The antibody in this story covers a mostly helical patch on a BolA family transcriptional regulator, where leucine and phenylalanine side chains lie beside positively charged arginines and a short loop.

Target sequence: MSSAPNPRVALIQAALQGLAPVSLDVVDESHKHAGHEGARDGRGHFAVDIVSEVFAGLAPLARHRRVFAAVGSLMQTDIHALSIKARTPAEAGL

Starting antibody Fv: VH: QVQLVQSGAEVKKPGASVKVSCKASGYTFTSYFLHWVRQAPGQGLEWMGYIFALANITKYNEKFKGKATMTSDTSASTAYMELSSLRSDDTAVYYCARDGEDNVALAYWGQGTTVTVSS VL: DIVMTQSPSTLSASVGDRVTITCKASQSISKYLAWYQQKPGKAPKLLISDASSLQSGVPSRFSGSGSGTEFTLTISSLQPDDFATYFCQQDDSTPFTFGQGTKLEIK

The two are predicted to dock like this:
């Protein structure tokens, strides 16, 4: 008896596979921001914890740009705010 | 080629406001961070903030919150910075700059806009 | 805020000299350090990103090194075009702070 998959989480997870993650966790945090101006436009708040070698050598802001580019048009249709933790496997102890 | 062309010099009185523009060409405007940097006369460089239109993100240096407002018009590939309640110590050259491909170093710079605030 | 401290503030040198400018960060910034050159009345020009990566079109006499808290910019054989002010900037975390600058003057 599992609940139905969150379709927005699934879309974000699929989009982020392009970054070849060795670990990927996407959490819908929209309920924590109920009443926030962004929540009123029907788009959600999400947290991403992603581990990938593609971040090696990149400054933190450059890592965020890679994640934003991968989610692409979801930033206009489904995502109001995206909280990003982006690490290499080495940084994550892997 | 990447170009950032800024609006012309401005002379303002204290209490006024000014809006500086930065028109981008030669790249996909929404896909890169566009930064603002100021340089007061005879002084060093000071990072003011950035805008990233793809994700609808603006980040300010706390020093400039309430002074600067950064916006963009994606259909015109143009960034704007408005300075409000101008004071004489807002006199500076204001630059827009774009980050690089794989780093956030400021690879491309506008020519600068001189804003002079005097009574 | 991460404080970036450059030394020296002013450097007098002759054409052909080897010069070194240092930049110290108040906390580790890994390799996330850029170097810029600025001539009077002009916008800064990026020379080096990620501590040691030479920007396209920058002469090979420029080099950068360092990681953590201490970084250097070296000009191996100073040319007339190199007399300018040099800035470091950390791009590890916002606000992306600059050093105060080093003015390189002809001796």
């Amino acid at each position: 008896m599992s609940s139905a998959p969150n379709p927005r989480v699934a879309l974000i997870q699929a989009a982020l596979q392009g970054l070849a993650p060795v670990s990927l966790d996407v959490v819908d945090e929209s309920h924590k921001h109920a009443g926030h101006e962004g929540a009123r436009d029907g788009r959600g708040h999400f947290a991403v914890d992603i581990v990938s070698e593609v971040f090696a050598g990149l400054a933190p802001l450059a890592r965020h740009r890679r994640v934003f580019a991968a989610v692409g048009s979801l930033m206009q249709t489904d995502i109001h705010a995206l909280s990003i933790k982006a690490r290499t496997p080495a940084e994550a102890g892997l | 080629q990447v170009q950032l062309v800024q609006s012309g010099a401005e002379v303002k009185k204290p209490g006024a406001s000014v809006k500086v523009s930065c028109k981008a060409s030669g790249y996909t405007f929404t896909s890169y961070f566009l930064h603002w940097v100021r340089q007061a006369p005879g002084q060093g460089l000071e990072w003011m903030g950035y805008i990233f239109a793809l994700a609808n993100i603006t980040k300010y240096n706390e020093k400039f919150k309430g002074k600067a407002t950064m916006t963009s018009d994606t259909s015109a590939s143009t960034a704007y910075m408005e300075l409000s309640s101008l004071r004489s110590d807002d006199t500076a050259v204001y630059y827009c700059a774009r980050d690089g491909e794989d780093n956030v170093a400021l690879a491309y710079w506008g020519q600068g806009t001189t804003v002079t605030v005097s009574s | 805020d991460i404080v970036m401290t450059q030394s020296p503030s002013t450097l007098s040198a002759s054409v052909g000299d080897r010069v070194t400018i240092t930049c110290k960060a108040s906390q580790s910034i890994s390799k996330y350090l850029a170097w810029y050159q600025q001539k009077p009345g002009k916008a800064p020009k990026l020379l080096i990103s990620d501590a040691s990566s030479l920007q396209s079109g920058v002469p090979s006499r420029f080099s950068g090194s360092g990681s953590g808290t201490e970084f250097t910019l070296t000009i191996s054989s100073l040319q007339p075009d190199d007399f300018a002010t040099y800035f470091c900037q950390q791009d590890d975390s916002t606000p992306f702070t600059f050093g105060q600058g080093t003015k390189l003057e002809i001796k």

Antibody residues are marked HC (heavy chain) or LC (light chain) and numbered sequentially along each chain; unmarked residues belong to the target. Every structure and binding effect here is computed, and none is measured.

At the start, HC Phe33, HC Tyr50, HC Val104 and LC Phe96 surround the target's Leu61. CDR-H2 covers Phe68, CDR-H3 meets Arg65 and Arg66, and CDR-L1 lies along Gly57 to Pro60. Each mutant is built on the working design, the best so far, and compared with it.

## Mutant 1: A longer acid

What happens when HC p.Asp102Glu lengthens an acidic side chain in CDR-H3?

Result: The mutation is predicted to be neutral and is not kept. The aspartate forms a salt bridge with Arg66, whereas the glutamate only grazes that residue and its neighbors. The bridge seems to contribute little.

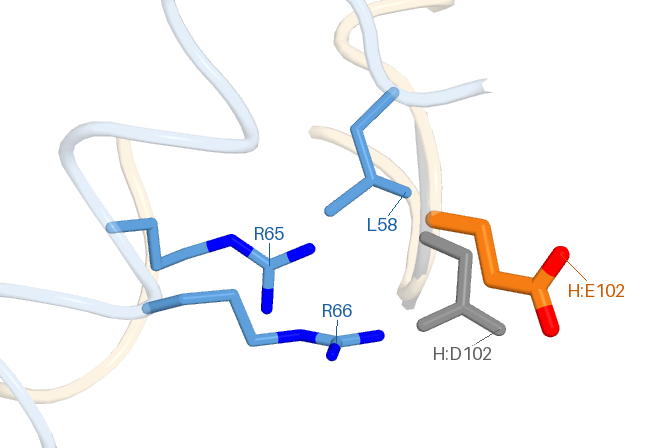
HC p.Asp102Glu with the old side chain in gray, the new one in orange, and target Leu58, Arg65 and Arg66 in blue. In every panel, a dashed line is a polar contact in that particular model; a bond that most other predictions lack is treated as absent in the text.

## Mutant 2: Moving a positive charge

How does HC p.Tyr50Arg in CDR-H2 fare alongside LC p.Lys31Asn in CDR-L1?

Result: This mutant is predicted to bind far more weakly and is dropped. HC Tyr50 normally rests against Leu61, and LC Lys31 against Gly57. The mutant cannot be placed reliably, so a charge beside hydrophobic Leu61 is only a plausible culprit.

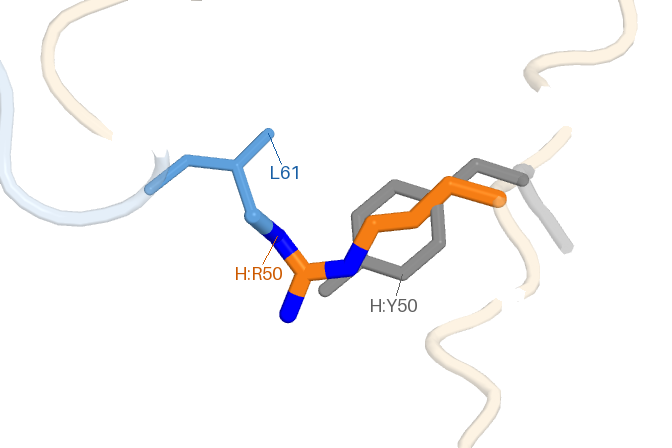
HC p.Tyr50Arg beside target Leu61.

## Mutant 3: From ring to branch

What does HC p.Phe52Ile do in CDR-H2?

Result: It is predicted to be strongly deleterious, so phenylalanine stays. The original ring lies against Phe68, while the isoleucine version has no dependable binding geometry. Both residues are hydrophobic, which suggests that the ring's size and flat shape matter.

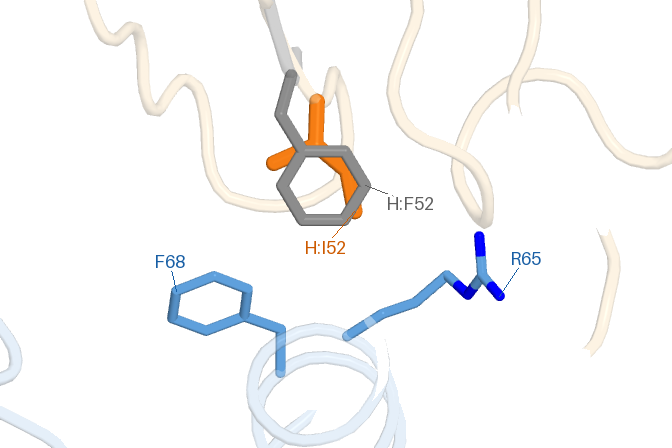
HC p.Phe52Ile with target Arg65 and Phe68.

## Mutant 4: Small polar side chains

What comes of pairing HC p.Ile57Asp in CDR-H2 with LC p.Lys31Thr?

Result: Predicted binding is about the same, and the working design stands. HC Ile57 touches Phe68 and LC Lys31 touches Gly57, but neither replacement holds a consistent contact. Both original contacts appear dispensable.

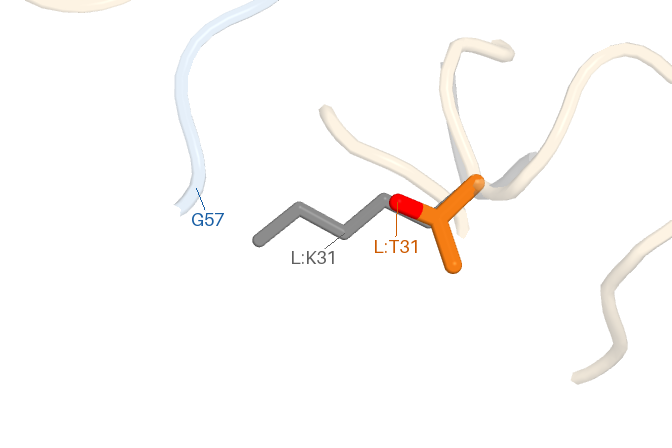
LC p.Lys31Thr near target Gly57.

## Mutant 5: Tryptophan in CDR-L3

Does LC p.Asp92Trp change binding?

Result: It is predicted to be neutral and is left out. The aspartate scarcely reaches Pro60; the tryptophan settles against it, and HC Ala55 picks up Met75. Extra contact does not automatically improve the prediction.

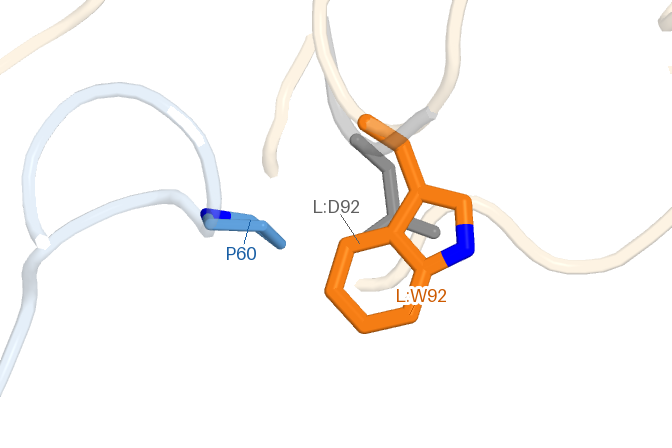
LC p.Asp92Trp beside target Pro60.

## Mutant 6: A hydroxyl and a shorter acid

How do HC p.Phe33Tyr in CDR-H1 and HC p.Glu101Asp in CDR-H3 behave together?

Result: The mutant is predicted to bind more weakly and is set aside. In the working design, HC Phe33 sits against Leu61 and Arg65, and HC Glu101 makes a backbone hydrogen bond to Arg65. The mutant's placement is uncertain, and this pair alone cannot show which mutation is responsible.

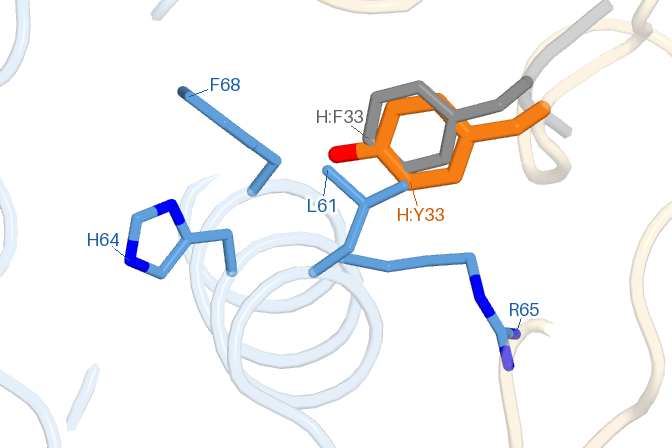
HC p.Phe33Tyr among target Leu61, His64, Arg65 and Phe68.

## Mutant 7: A phenol and an amide

What about HC p.Leu54Tyr in CDR-H2 with HC p.Glu101Gln?

Result: The pair is predicted to be neutral and is not adopted. The backbone hydrogen bonds from these positions, to Gln76 and Arg65 respectively, survive. The tyrosine also leans on Gly72 and hydrogen-bonds to the backbone of Gly72 and Ser73, while HC Phe33 gains Phe68 and HC Ala55 gains Met75. The contacts do not explain why so little changes.

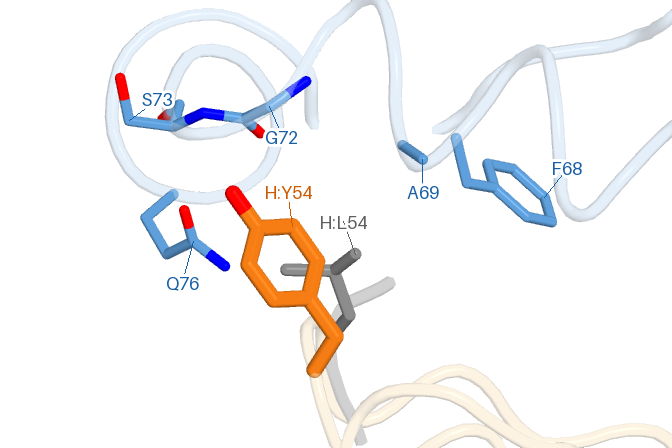
HC p.Leu54Tyr with target Phe68, Gly72, Ser73 and Gln76.

## Mutant 8: Glutamate in CDR-H2

What does HC p.Ile57Glu do?

Result: This mutant is predicted to bind more tightly and becomes the working design. The isoleucine's contact with Phe68 gives way to a hydrogen bond from glutamate to His64. HC Phe33 and HC Phe52 also close against His64, while HC Asp102 loses its salt bridge to Arg66. Aspartate finds no steady partner here in mutant 4, so glutamate's extra methylene probably supplies the reach.

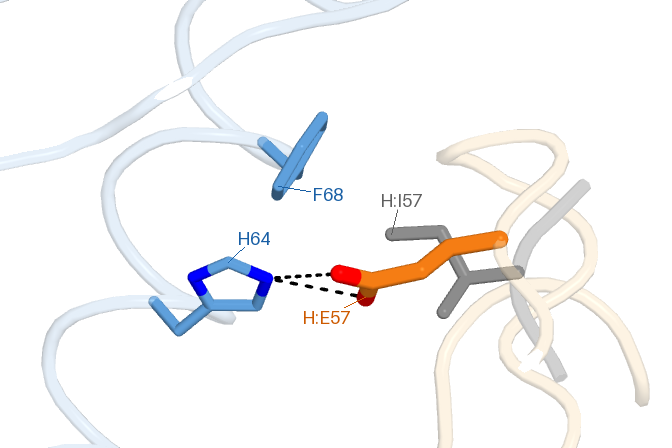
HC p.Ile57Glu with target His64 and Phe68.

## Mutant 9: Methionine and tryptophan

What follows from HC p.Phe52Met plus HC p.Asp99Trp in CDR-H3?

Result: The combination is predicted to be strongly deleterious and is discarded. It removes both the ring that contacts His64, Arg65 and Phe68 and the salt bridge from HC Asp99 to Arg65. No trustworthy arrangement emerges, and either loss could be responsible.

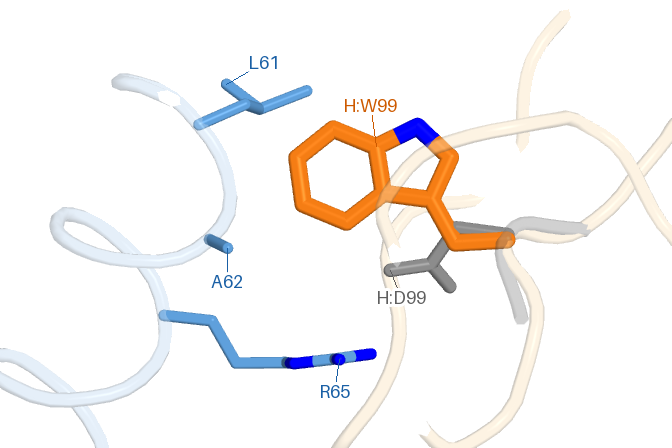
HC p.Asp99Trp, overlaid on the earlier design's pose, with target Leu61, Ala62 and Arg65.

## Mutant 10: The hydroxyl alone

How does HC p.Phe33Tyr fare by itself?

Result: It is predicted to be deleterious, and phenylalanine remains. HC Phe33 touches Leu61, His64 and Arg65, but tyrosine keeps only Leu61. His64 also loses its contact with HC Phe52 and its hydrogen bond to HC Glu57. The site may be too snug for an added hydroxyl, which could also account for mutant 6.

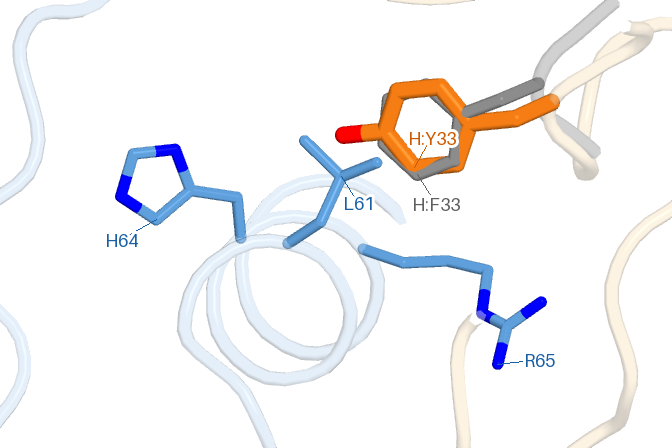
HC p.Phe33Tyr with target Leu61, His64 and Arg65.

## Mutant 11: Swapping neighboring acids

What if CDR-H3 takes both HC p.Glu101Asp and HC p.Asp102Glu?

Result: The swap is predicted to be beneficial, and both mutations join the working design. HC Asp101 retains the backbone hydrogen bond to Arg65, and HC Glu102, like the aspartate it replaces, only brushes the target. Next door, HC Asn103 gains a backbone hydrogen bond to Arg65. With net charge unchanged, a better-fitting loop is a likely explanation, though neither mutation can take sole credit.

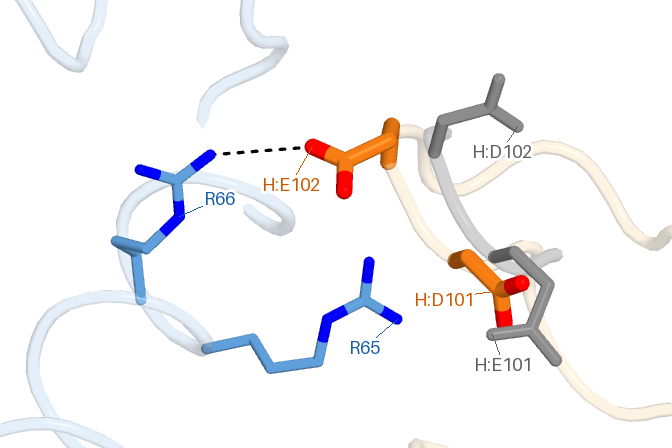
HC p.Glu101Asp and HC p.Asp102Glu with target Arg65 and Arg66.

## Mutant 12: The CDR-H1 aromatics

What is the effect of HC p.Tyr32Trp with HC p.Phe33Gln?

Result: The mutant is predicted to bind far more weakly, so neither is kept. Tryptophan lies against Arg65 as tyrosine does. Glutamine keeps Leu61 and hydrogen-bonds to Arg65, but lacks the ring's packing against His64 and Arg65. HC Val104 gains Ala59, while HC Asp101 loses its backbone bond to Arg65. A polar contact may be a poor substitute for the ring, although the tryptophan could share the blame.

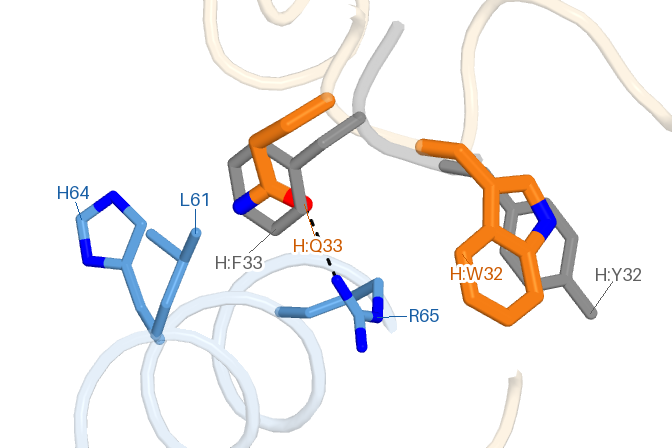
HC p.Tyr32Trp and HC p.Phe33Gln with target Leu61, His64 and Arg65.

## Mutant 13: Longer charged side chains

How does the antibody respond to HC p.Leu54Arg and HC p.Asp99Glu?

Result: Together they are predicted to be strongly deleterious, and the working design is unchanged. HC Leu54 by now rests on Phe68 and Met75, and HC Asp99 pairs with Arg65. The mutant's contacts cannot be read with confidence. Arginine may suit that greasy patch poorly, or the longer acid may misalign the salt bridge.

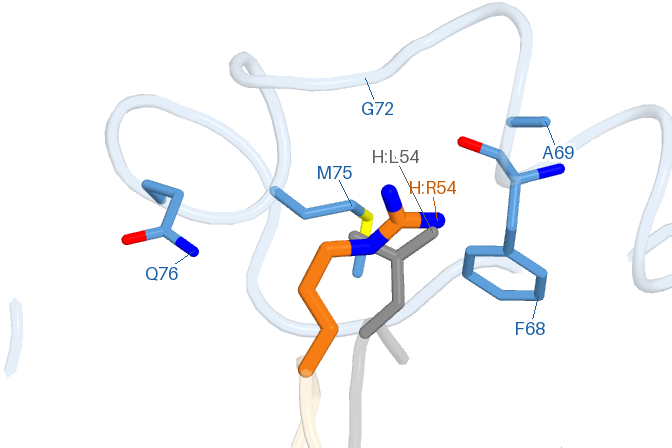
HC p.Leu54Arg, overlaid on the earlier design's pose, with target Phe68, Gly72, Met75 and Gln76.

## Mutant 14: A methyl and an imidazole

What do HC p.Gly100Ala in CDR-H3 and LC p.Tyr32His in CDR-L1 do together?

Result: This mutant is predicted to bind more tightly, and both mutations are carried forward. Alanine preserves glycine's backbone hydrogen bond to Arg65. Histidine stays against Leu58 and Ala59 but gives up tyrosine's contact with Pro60 and its hydrogen bond to the Leu58 backbone, while LC Lys31 leaves Gly57. These losses do not explain the gain. Alanine might stiffen CDR-H3, but neither mutation is tested alone.

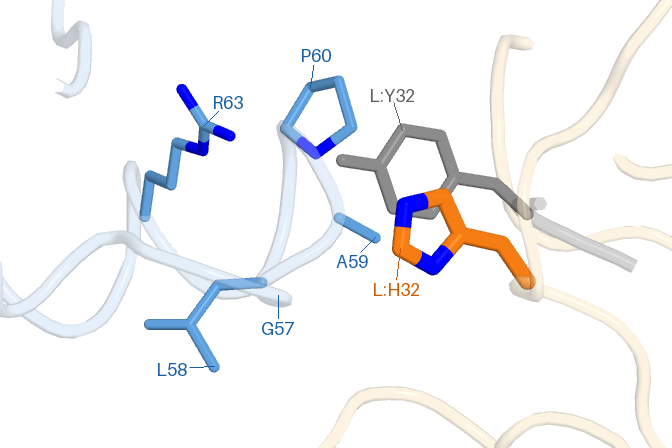
LC p.Tyr32His with target Gly57, Leu58, Ala59 and Pro60.

## Mutant 15: Phenylalanine in CDR-H2

What happens with HC p.Ala55Phe?

Result: The mutation is predicted to be deleterious, so alanine stays. Alanine touches Phe68, and phenylalanine additionally reaches Met75 and Leu82. However, HC Phe33 loses His64, and HC Phe52 loses both His64 and Arg65. The added bulk seems to lever these central rings away from the helix.

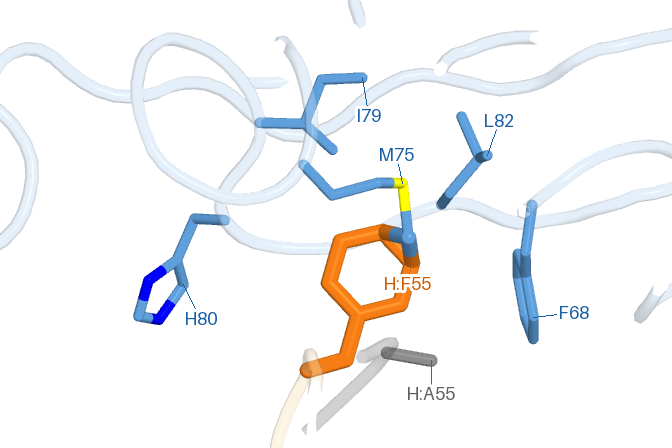
HC p.Ala55Phe with target Phe68, Met75 and Leu82.

## The resulting design

The best design overall is mutant 14, which is predicted to bind far more tightly than the starting antibody, with a confidently modelled interface. It carries HC p.Ile57Glu, HC p.Gly100Ala, HC p.Glu101Asp, HC p.Asp102Glu and LC p.Tyr32His.

Final sequence: VH: QVQLVQSGAEVKKPGASVKVSCKASGYTFTSYFLHWVRQAPGQGLEWMGYIFALANETKYNEKFKGKATMTSDTSASTAYMELSSLRSDDTAVYYCARDADENVALAYWGQGTTVTVSS VL: DIVMTQSPSTLSASVGDRVTITCKASQSISKHLAWYQQKPGKAPKLLISDASSLQSGVPSRFSGSGSGTEFTLTISSLQPDDFATYFCQQDDSTPFTFGQGTKLEIK

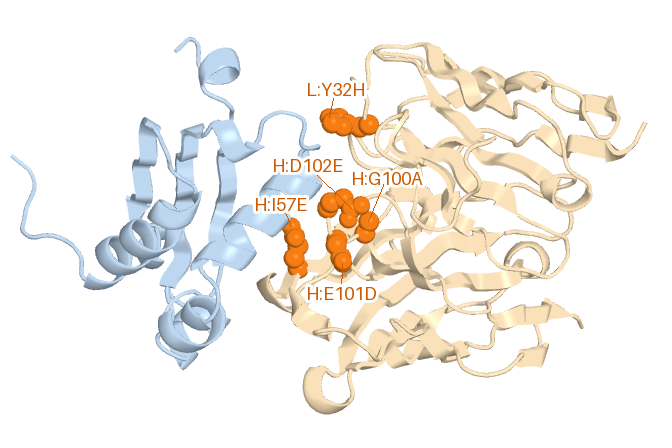
The whole final complex, with the target in pale blue, the antibody in pale orange and the changed side chains as orange spheres.

## What this target wants

The predictions favor a close aromatic fit along Leu61, His64, Arg65 and Phe68. Phenylalanine is preferred at HC 33 and HC 52, where even tyrosine and isoleucine, respectively, are predicted to weaken binding. HC Tyr50, HC Val104 and LC Phe96 complete the hydrophobic cover over Leu61.

The favored polar contacts are glutamate at HC 57, long enough to reach His64, and a CDR-H3 that holds Arg65 through HC Asp99 and backbone hydrogen bonds. HC Asp101 with HC Glu102, and HC Ala100 with LC His32, are supported as pairs.

Near Phe68 and Met75, the predictions favor keeping HC 55 small. They also caution against arginine at HC 50 or HC 54 and against replacing HC Asp99, though that evidence comes only from double mutants. Extra contacts toward Pro60 or Gly72 bring no predicted gain, and bulk at the rim is best avoided when it costs packing on His64 and Arg65.